# Fitting a nanobody to PrtN

An arginine sits on a loop of the Acinetobacter pyocin activator protein PrtN, the target here, at a site where that loop meets helices bearing tyrosines and isoleucines. The binder is a nanobody (VHH), and each chain is numbered sequentially rather than by an antibody scheme. All structures and binding changes are what a computational model predicts, not what anyone has observed.

Target sequence: MLTDLTTSDYLFLKYRSVHIKLEDVVKEYYPNLNKENMLTRARQQRFPFTCFRIDESQKGAFFVNLHELAEVIDDIYRIQYSIFQNKVQKAIKAS

Starting nanobody: QVQLAESGGGLVQPGGSLRLSCSASGGTVIIHRMGWYRQAPGKQRELVASILNNTGGTTNYADSVKGRFTISRDNVEKRVYLEMNNLKPEDTAVYYCNAVSFLDGYWGQGTQVTVSS

Structure prediction before any mutation:
Amino acid sequence: MLTDLTTSDYLFLKYRSVHIKLEDVVKEYYPNLNKENMLTRARQQRFPFTCFRIDESQKGAFFVNLHELAEVIDDIYRIQYSIFQNKVQKAIKAS
Amino acid sequence: QVQLAESGGGLVQPGGSLRLSCSASGGTVIIHRMGWYRQAPGKQRELVASILNNTGGTTNYADSVKGRFTISRDNVEKRVYLEMNNLKPEDTAVYYCNAVSFLDGYWGQGTQVTVSS
């Protein structure tokens, strides 16, 4: 049986949770963003995904939904792929 | 380069209404979120409302504006609106449009909203 893994499946294998700590997402995708600026962006909802708190007792801890993060990543790929294909088609026609 | 064009600010009496508009143009980056932020004199810039460009169109509002302000997005264009109703003197501020790509954020120049009798 063939197994097709979605972006969400790969993210789950990586993060082992449906709600991922924002710190872990930032460490990977925003390595130059310090913690204070990360928290400011999260409070101001200035990430391309929803930032929310699950447990108020974990002061400053924000989370990101795995499926929402996957959607953002997939959207980036789709646009970059379209740009790449358009460049390839122009190169083929010019040859 | 993403460029933001804002409109709709002005002077209005308490209880009045305004509609802000912002469009994002230029660049090849995807805009995943657009929103409105405000800054009153001597205060930090704060979220007013934001909307994601996702399947659900997820919105976020500051508690102080819930029920009075509505953010919406034109799905065909990179444009966002803020409908402000029942305005109060406390809403007086410079309102900034913000657009968020995956790695970067972009800000408008701001538009003044003044609520005064």

At the start, the binder's framework meets the target's Q44, Q45 and R46, while CDR1 and CDR3 reach the target helix carrying V72, I76 and I79. Each candidate edits the working design, the best nanobody so far.

## Candidate 1

Before L52→N and G105→E go on the order sheet, do they hurt binding? No, they are predicted to help, and both enter the working design.

In CDR2, N52 trades leucine's contact with the target's P48 and F49 for a hydrogen bond to its E68. In CDR3, where glycine made no lasting contact, E105 forms a salt bridge with the target's R46. The binder's R33 also shifts its hydrogen bonding toward the target's T50. Either new polar pairing could explain the gain.

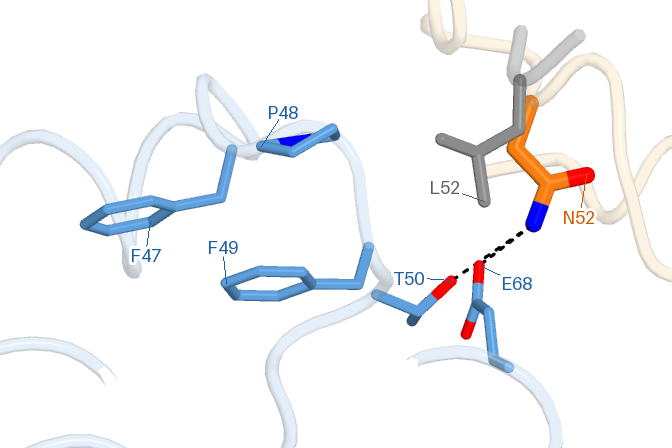
L52→N near the target's F47, P48, F49, T50 and E68, with the old side chain gray, the new one orange and target residues blue. Throughout, dashed lines are the polar contacts of just the one model drawn; the text goes by what most predictions agree on, which may be fewer bonds.

## Candidate 2

Is the variant with R33→Y and N52→Q an improvement on the working design? No, it is predicted to be a large step backward.

R33 in CDR1 had hydrogen-bonded to the target's T50 and F47 backbone, and N52 to its E68. Tyrosine lacks arginine's charge and flexibility, and glutamine moves the amide farther out. Either might spoil these bonds, but the model cannot place this binder reliably.

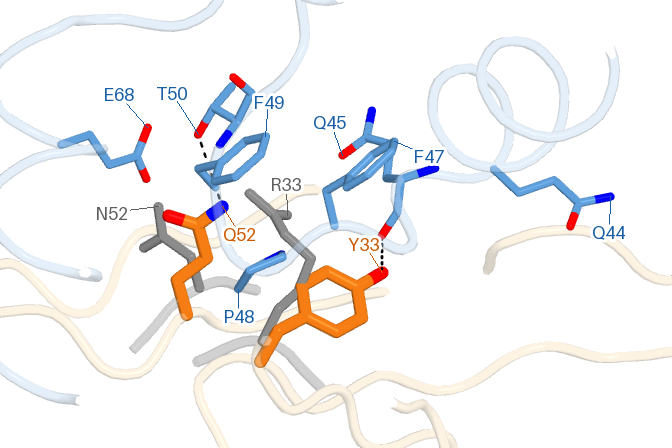
R33→Y and N52→Q with the target's Q45, F47, T50 and E68.

## Candidate 3

Could you check whether V100→D and F102→V give the target a stronger partner? They give a far weaker one, by prediction.

In CDR3, V100 had rested against the target's R46, F47 and P48, and F102 against its Y29, V72 and I76. No trustworthy pose emerges. Burying aspartate beside F47 and P48 is plausibly costly, though the edits cannot be judged separately.

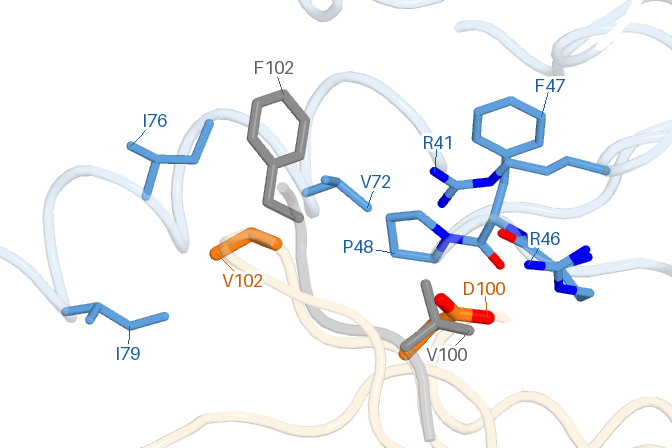
V100→D and F102→V among the target's R46, F47, P48, V72 and I76.

## Candidate 4

Are N98→L and L103→W an upgrade for binding? Yes, a predicted upgrade, and both are carried forward.

Both lie in CDR3. L98 leans on the target's R46, which asparagine only grazed, although the binder's W107 loses that contact. W103 reaches the target's I76, whereas leucine merely brushed its Y29. Covering more nonpolar surface may help, but neither edit can claim the credit alone.

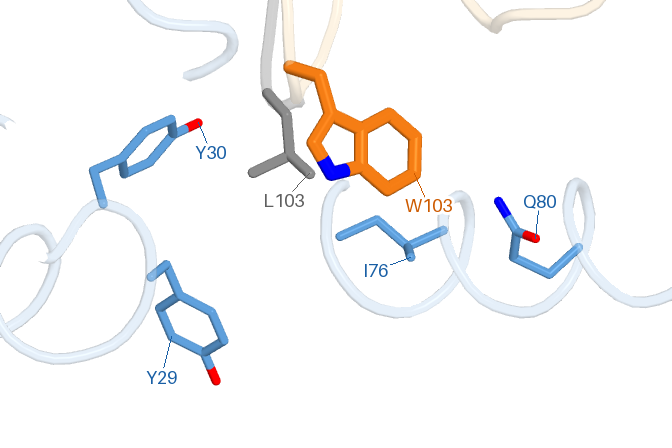
L103→W beside the target's Y29, Y30, I76 and Q80.

## Candidate 5

Do I30→F and F102→L disrupt association with the target? Yes, modelled association suffers, so the pair is dropped.

In CDR1, F30 meets the same target residues as isoleucine, D75 and I79. L102 keeps a backbone hydrogen bond to the target's Y30 and contact with its I76, but gives up packing against Y29, Y30 and V72. The binder's W103 also leaves I76. The likely cost is that this nonpolar patch is less well covered.

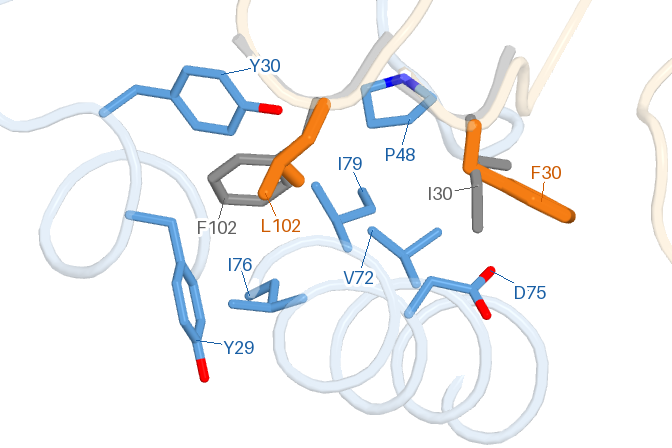
I30→F and F102→L against the target's Y29, Y30, V72, D75, I76 and I79.

## Candidate 6

Before we order T28→V and L98→T, would they harm binding? Yes, predicted binding suffers badly.

Position 28 in CDR1 only skims the target's I79, as either threonine or valine. T98 loses leucine's contact with the target's R46, and in the framework, Y37 lets go of R46 while the binder's R45 loses its backbone hydrogen bond to the target's Q44. That loosening of the framework may matter more than either side chain's own contacts.

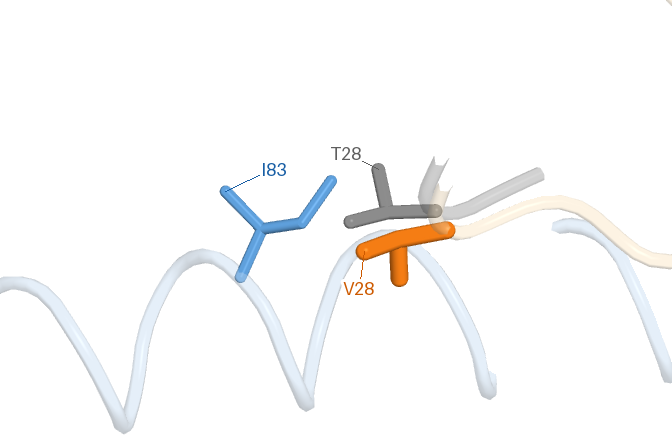
T28→V near the target's I83.

## Candidate 7

Does the variant with F102→D and E105→W improve on the working design? No, the prediction is a major step backward.

Aspartate puts a charge where F102 lay among the target's Y29, Y30, V72 and I76, and tryptophan cannot reproduce E105's salt bridge with the target's R46. Both look chemically unfavorable, but the model finds no dependable arrangement to examine.

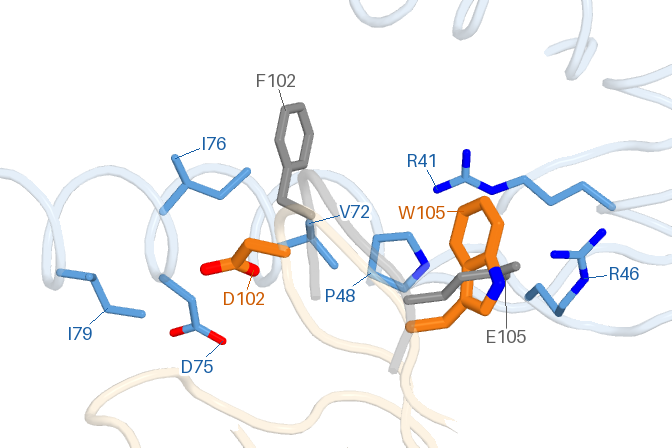
F102→D and E105→W with the target's R41, R46, V72 and I76.

## Candidate 8

Would you check whether F102→G makes a stronger partner for the target? It does in the model, and G102 joins the working design.

Glycine gives up the ring's packing and the backbone hydrogen bond to the target's Y30. Yet the binder's neighboring W103 now gains the target's Y29, Y30 and P48. Removing the ring probably gives the tryptophan room, or lets the loop bend to seat it. The gain comes despite the binder's R33 losing a salt bridge to the target's E68.

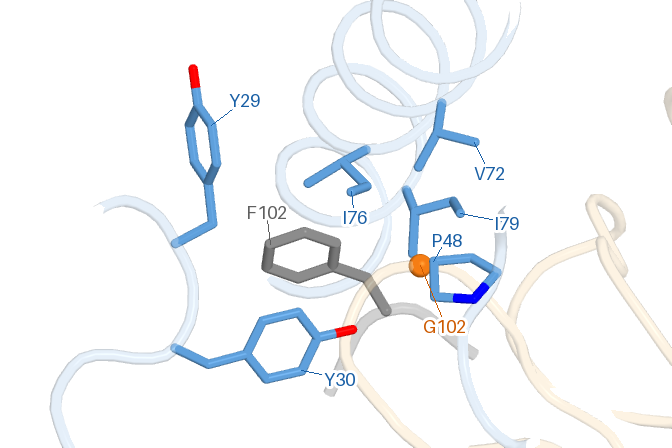
F102→G amid the target's Y29, Y30, P48, V72, I76 and I79.

## Candidate 9

Is N54→E an upgrade over the working design? No, it is computed to be a sideways move, and N54 stays.

This CDR2 asparagine has no persistent target contact in the working design. Glutamate brings a negative charge near the target's acidic E68, with no evident penalty, perhaps because water screens the pair.

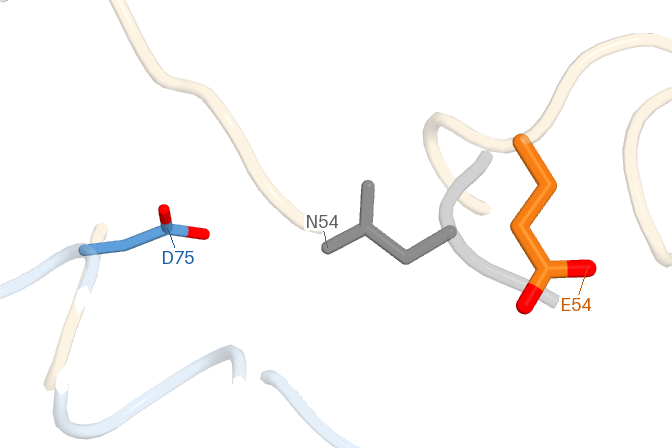
N54→E with the target's D75.

## Candidate 10

Do N52→D and S101→R disrupt association? No, predicted association is about unchanged, and neither is kept.

N52 by now only brushes the target's T50 and E68, and aspartate sets a like charge near E68. In CDR3, R101 lies against the target's I79, which serine hardly reached. A small cost and a small gain may cancel, or both edits may matter little.

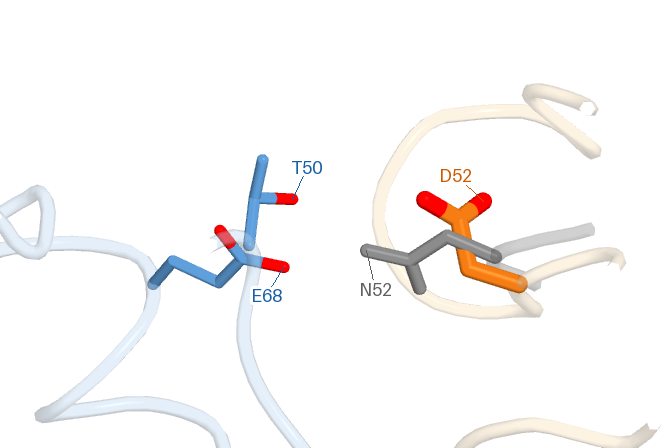
N52→D beside the target's T50 and E68.

## Candidate 11

Before I30→P and W103→L are ordered, do they hurt binding? Yes, the model expects weaker binding.

P30 keeps the target's D75 and I79 but loses its R78. L103 retains the target's Y30 and I76 and a backbone hydrogen bond to its R41, but surrenders Y29, P48, V72 and I73. Leucine seems too small to span this patch, although proline may share the blame.

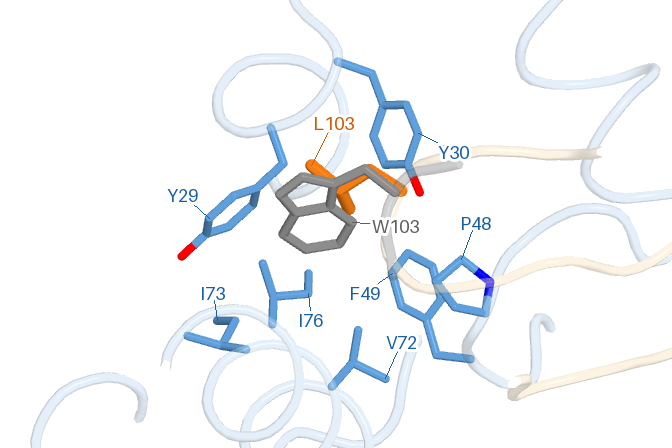
W103→L among the target's Y29, Y30, P48, V72, I73 and I76.

## Candidate 12

Is the variant with H32→F and W103→L an improvement? No, it is a long step backward in predicted binding.

In CDR1, F32 adds contact with the target's V72 and I76 but cannot make histidine's hydrogen bond to its D75. L103 lies against the target's Y30 and R41, abandoning most of tryptophan's patch. This second setback with L103 again points to the tryptophan, and the lost hydrogen bond may deepen it.

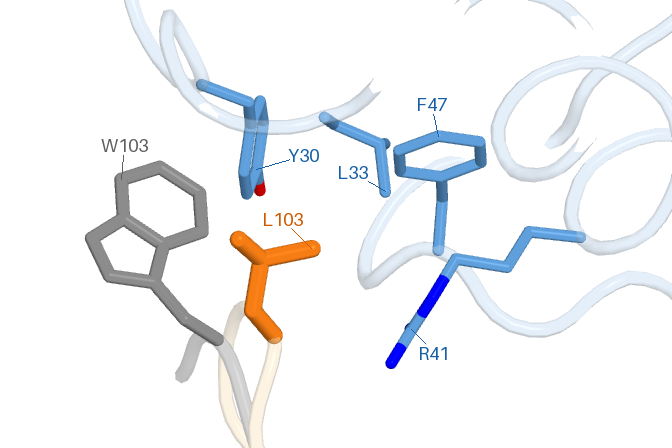
W103→L near the target's Y30, L33, R41 and F47, with the old binder laid onto the new pose.

## Candidate 13

Can you check whether R33→H and L98→K give the target a stronger partner? The predicted partner is much weaker.

H33 loses arginine's hydrogen bond to the target's F47 backbone and bonds to its Q45 backbone instead, as does K98. Lysine also replaces leucine's contact with the target's R46 with a positive charge in that neighborhood. The framework's Y37 and R45 lose the same contacts as in candidate 6, suggesting a poorer fit along the target loop.

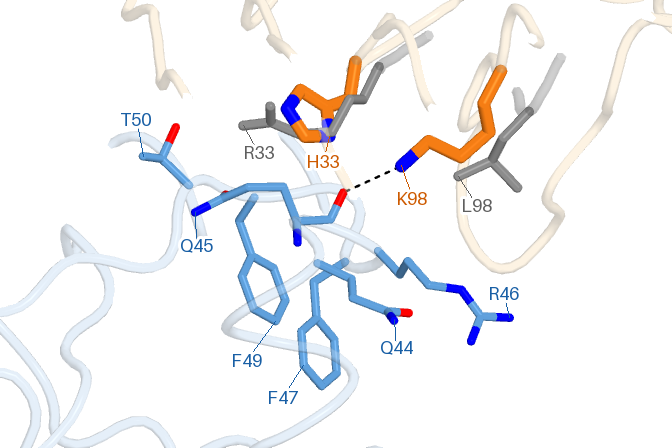
R33→H and L98→K along the target's Q44, Q45, R46 and F47.

## Candidate 14

Are R33→Y and V100→S an upgrade? No, they are a steep predicted downgrade.

Y33 hydrogen-bonds to the target's Q45 but no longer to its F47 backbone. The small, polar S100 has only glancing contact where valine had fitted against the target's R46 and P48. Either loss could be responsible, and the new bonds evidently do not compensate.

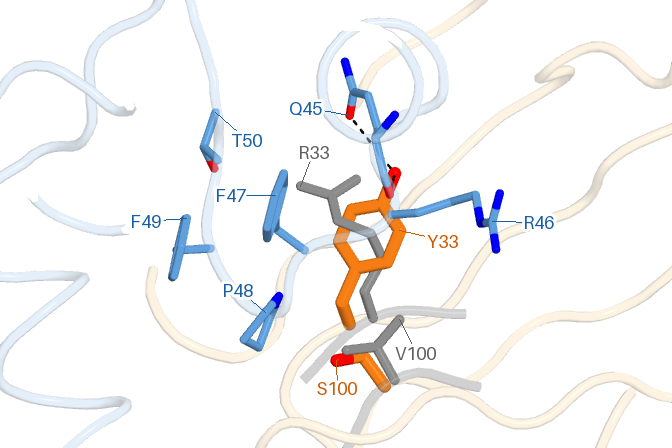
R33→Y and V100→S beside the target's Q45, R46, F47 and P48.

## Candidate 15

Do T55→H and L98→D disrupt association? No, modelled association is essentially unaffected, and the working design stands.

Neither residue at CDR2 position 55 holds a contact with the target. D98 scarcely meets the target's R46, despite their opposite charges, while the binder's E105 gains packing there. Leucine's contact at 98 therefore appears dispensable.

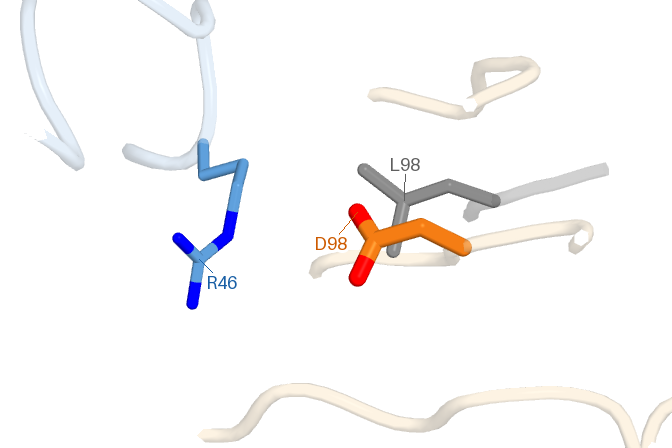
L98→D near the target's R46.

## Candidate 16

Before T28→L and L98→N join the order, do they hurt binding? No, they help in the prediction, and both are adopted.

L28 reaches the target's I83, a nonpolar match that threonine did not make. N98, the starting residue, only grazes the target's R46. Elsewhere, the binder's V2 gains the target's I83, W103 gains its L69, and E105 gains its R41. Leucine's reach is a plausible cause, though the edits are not tested apart.

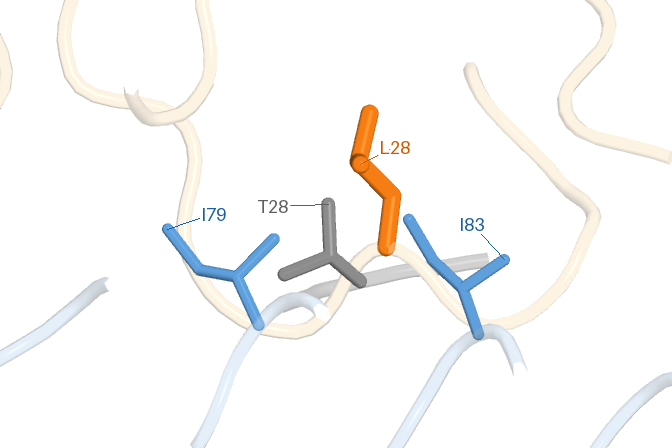
T28→L beside the target's I79 and I83.

## Candidate 17

Is the G102→F variant an improvement on the working design? No, predicted binding falls sharply.

The ring regains the target's Y29, V72 and I76, and the backbone bonds to its Y30 again. However, the binder's V2, G27 and V29 lose their hold on the target's S82 and I83. The bulk seems to shift the binder away from that end of the helix. As in candidate 8, glycine is favored although it touches less.

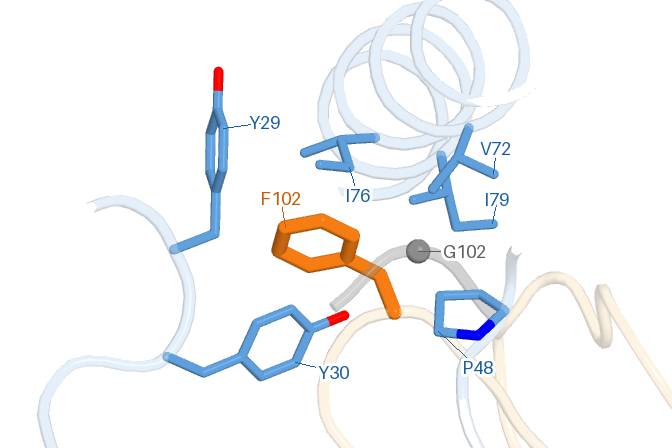
G102→F amid the target's Y29, Y30, V72 and I76.

## Candidate 18

Could you check whether N98→Y and Y106→R make a stronger partner? They make a far weaker one, according to the model.

Y98 lies against the target's R46 and hydrogen-bonds to its backbone. In CDR3, R106 loses tyrosine's faint contact with the target's I83. The binder's V2, G27 and V29 again come away from the target's S82 and I83, which may outweigh the local gain. The contacts do not show which edit causes this.

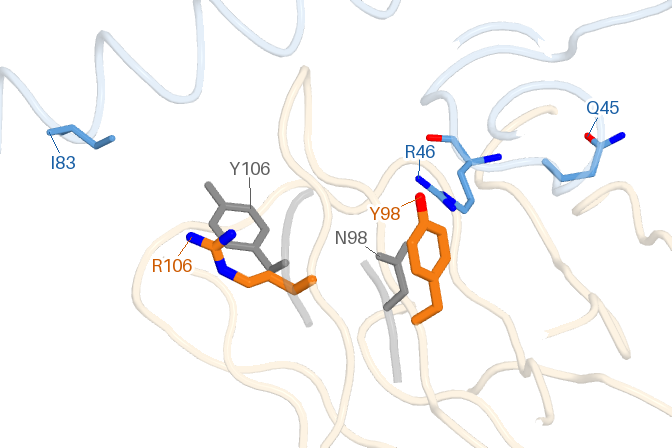
N98→Y and Y106→R with the target's Q45, R46 and I83.

## What PrtN wants from a binder

The best design is candidate 16, which differs from the start by T28→L, L52→N, F102→G, L103→W and G105→E. Its predicted binding is far better than the starting nanobody's, and its interface is modelled with confidence.

Final nanobody: QVQLAESGGGLVQPGGSLRLSCSASGGLVIIHRMGWYRQAPGKQRELVASINNNTGGTTNYADSVKGRFTISRDNVEKRVYLEMNNLKPEDTAVYYCNAVSGWDEYWGQGTQVTVSS

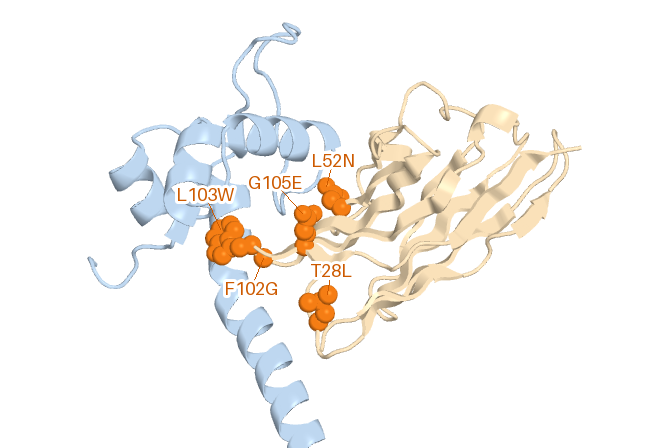
The final complex, with the target pale blue, the binder pale orange and side chains that differ from the start as orange spheres.

The predictions favor a large aromatic at binder position 103, where tryptophan spans the target's Y29, Y30, P48, L69, V72, I73 and I76, with glycine beside it at 102. That glycine is the only adopted edit tested alone.

Along the target loop, they favor an acidic residue at binder position 105 to pair with the target's R41 and R46, a compact nonpolar one at 100 against R46, F47 and P48, and arginine at 33 to bond with T50 and the F47 backbone. The framework's Y37 and R45 hold the target's Q44.

Along the helix, they favor the binder's H32 bonding to the target's D75, I30 resting on I79, and L28 reaching I83. Binder positions 54 and 55 seem tolerant, and 98 does acceptably with asparagine, aspartate or leucine.

The predictions argue against restoring bulk at 102 beside the tryptophan and, on the evidence of paired edits, against shrinking 103, making 100 polar or replacing R33. They also disfavor gaining a local contact at the expense of the binder's hold on the target's Q44 or on its S82 and I83.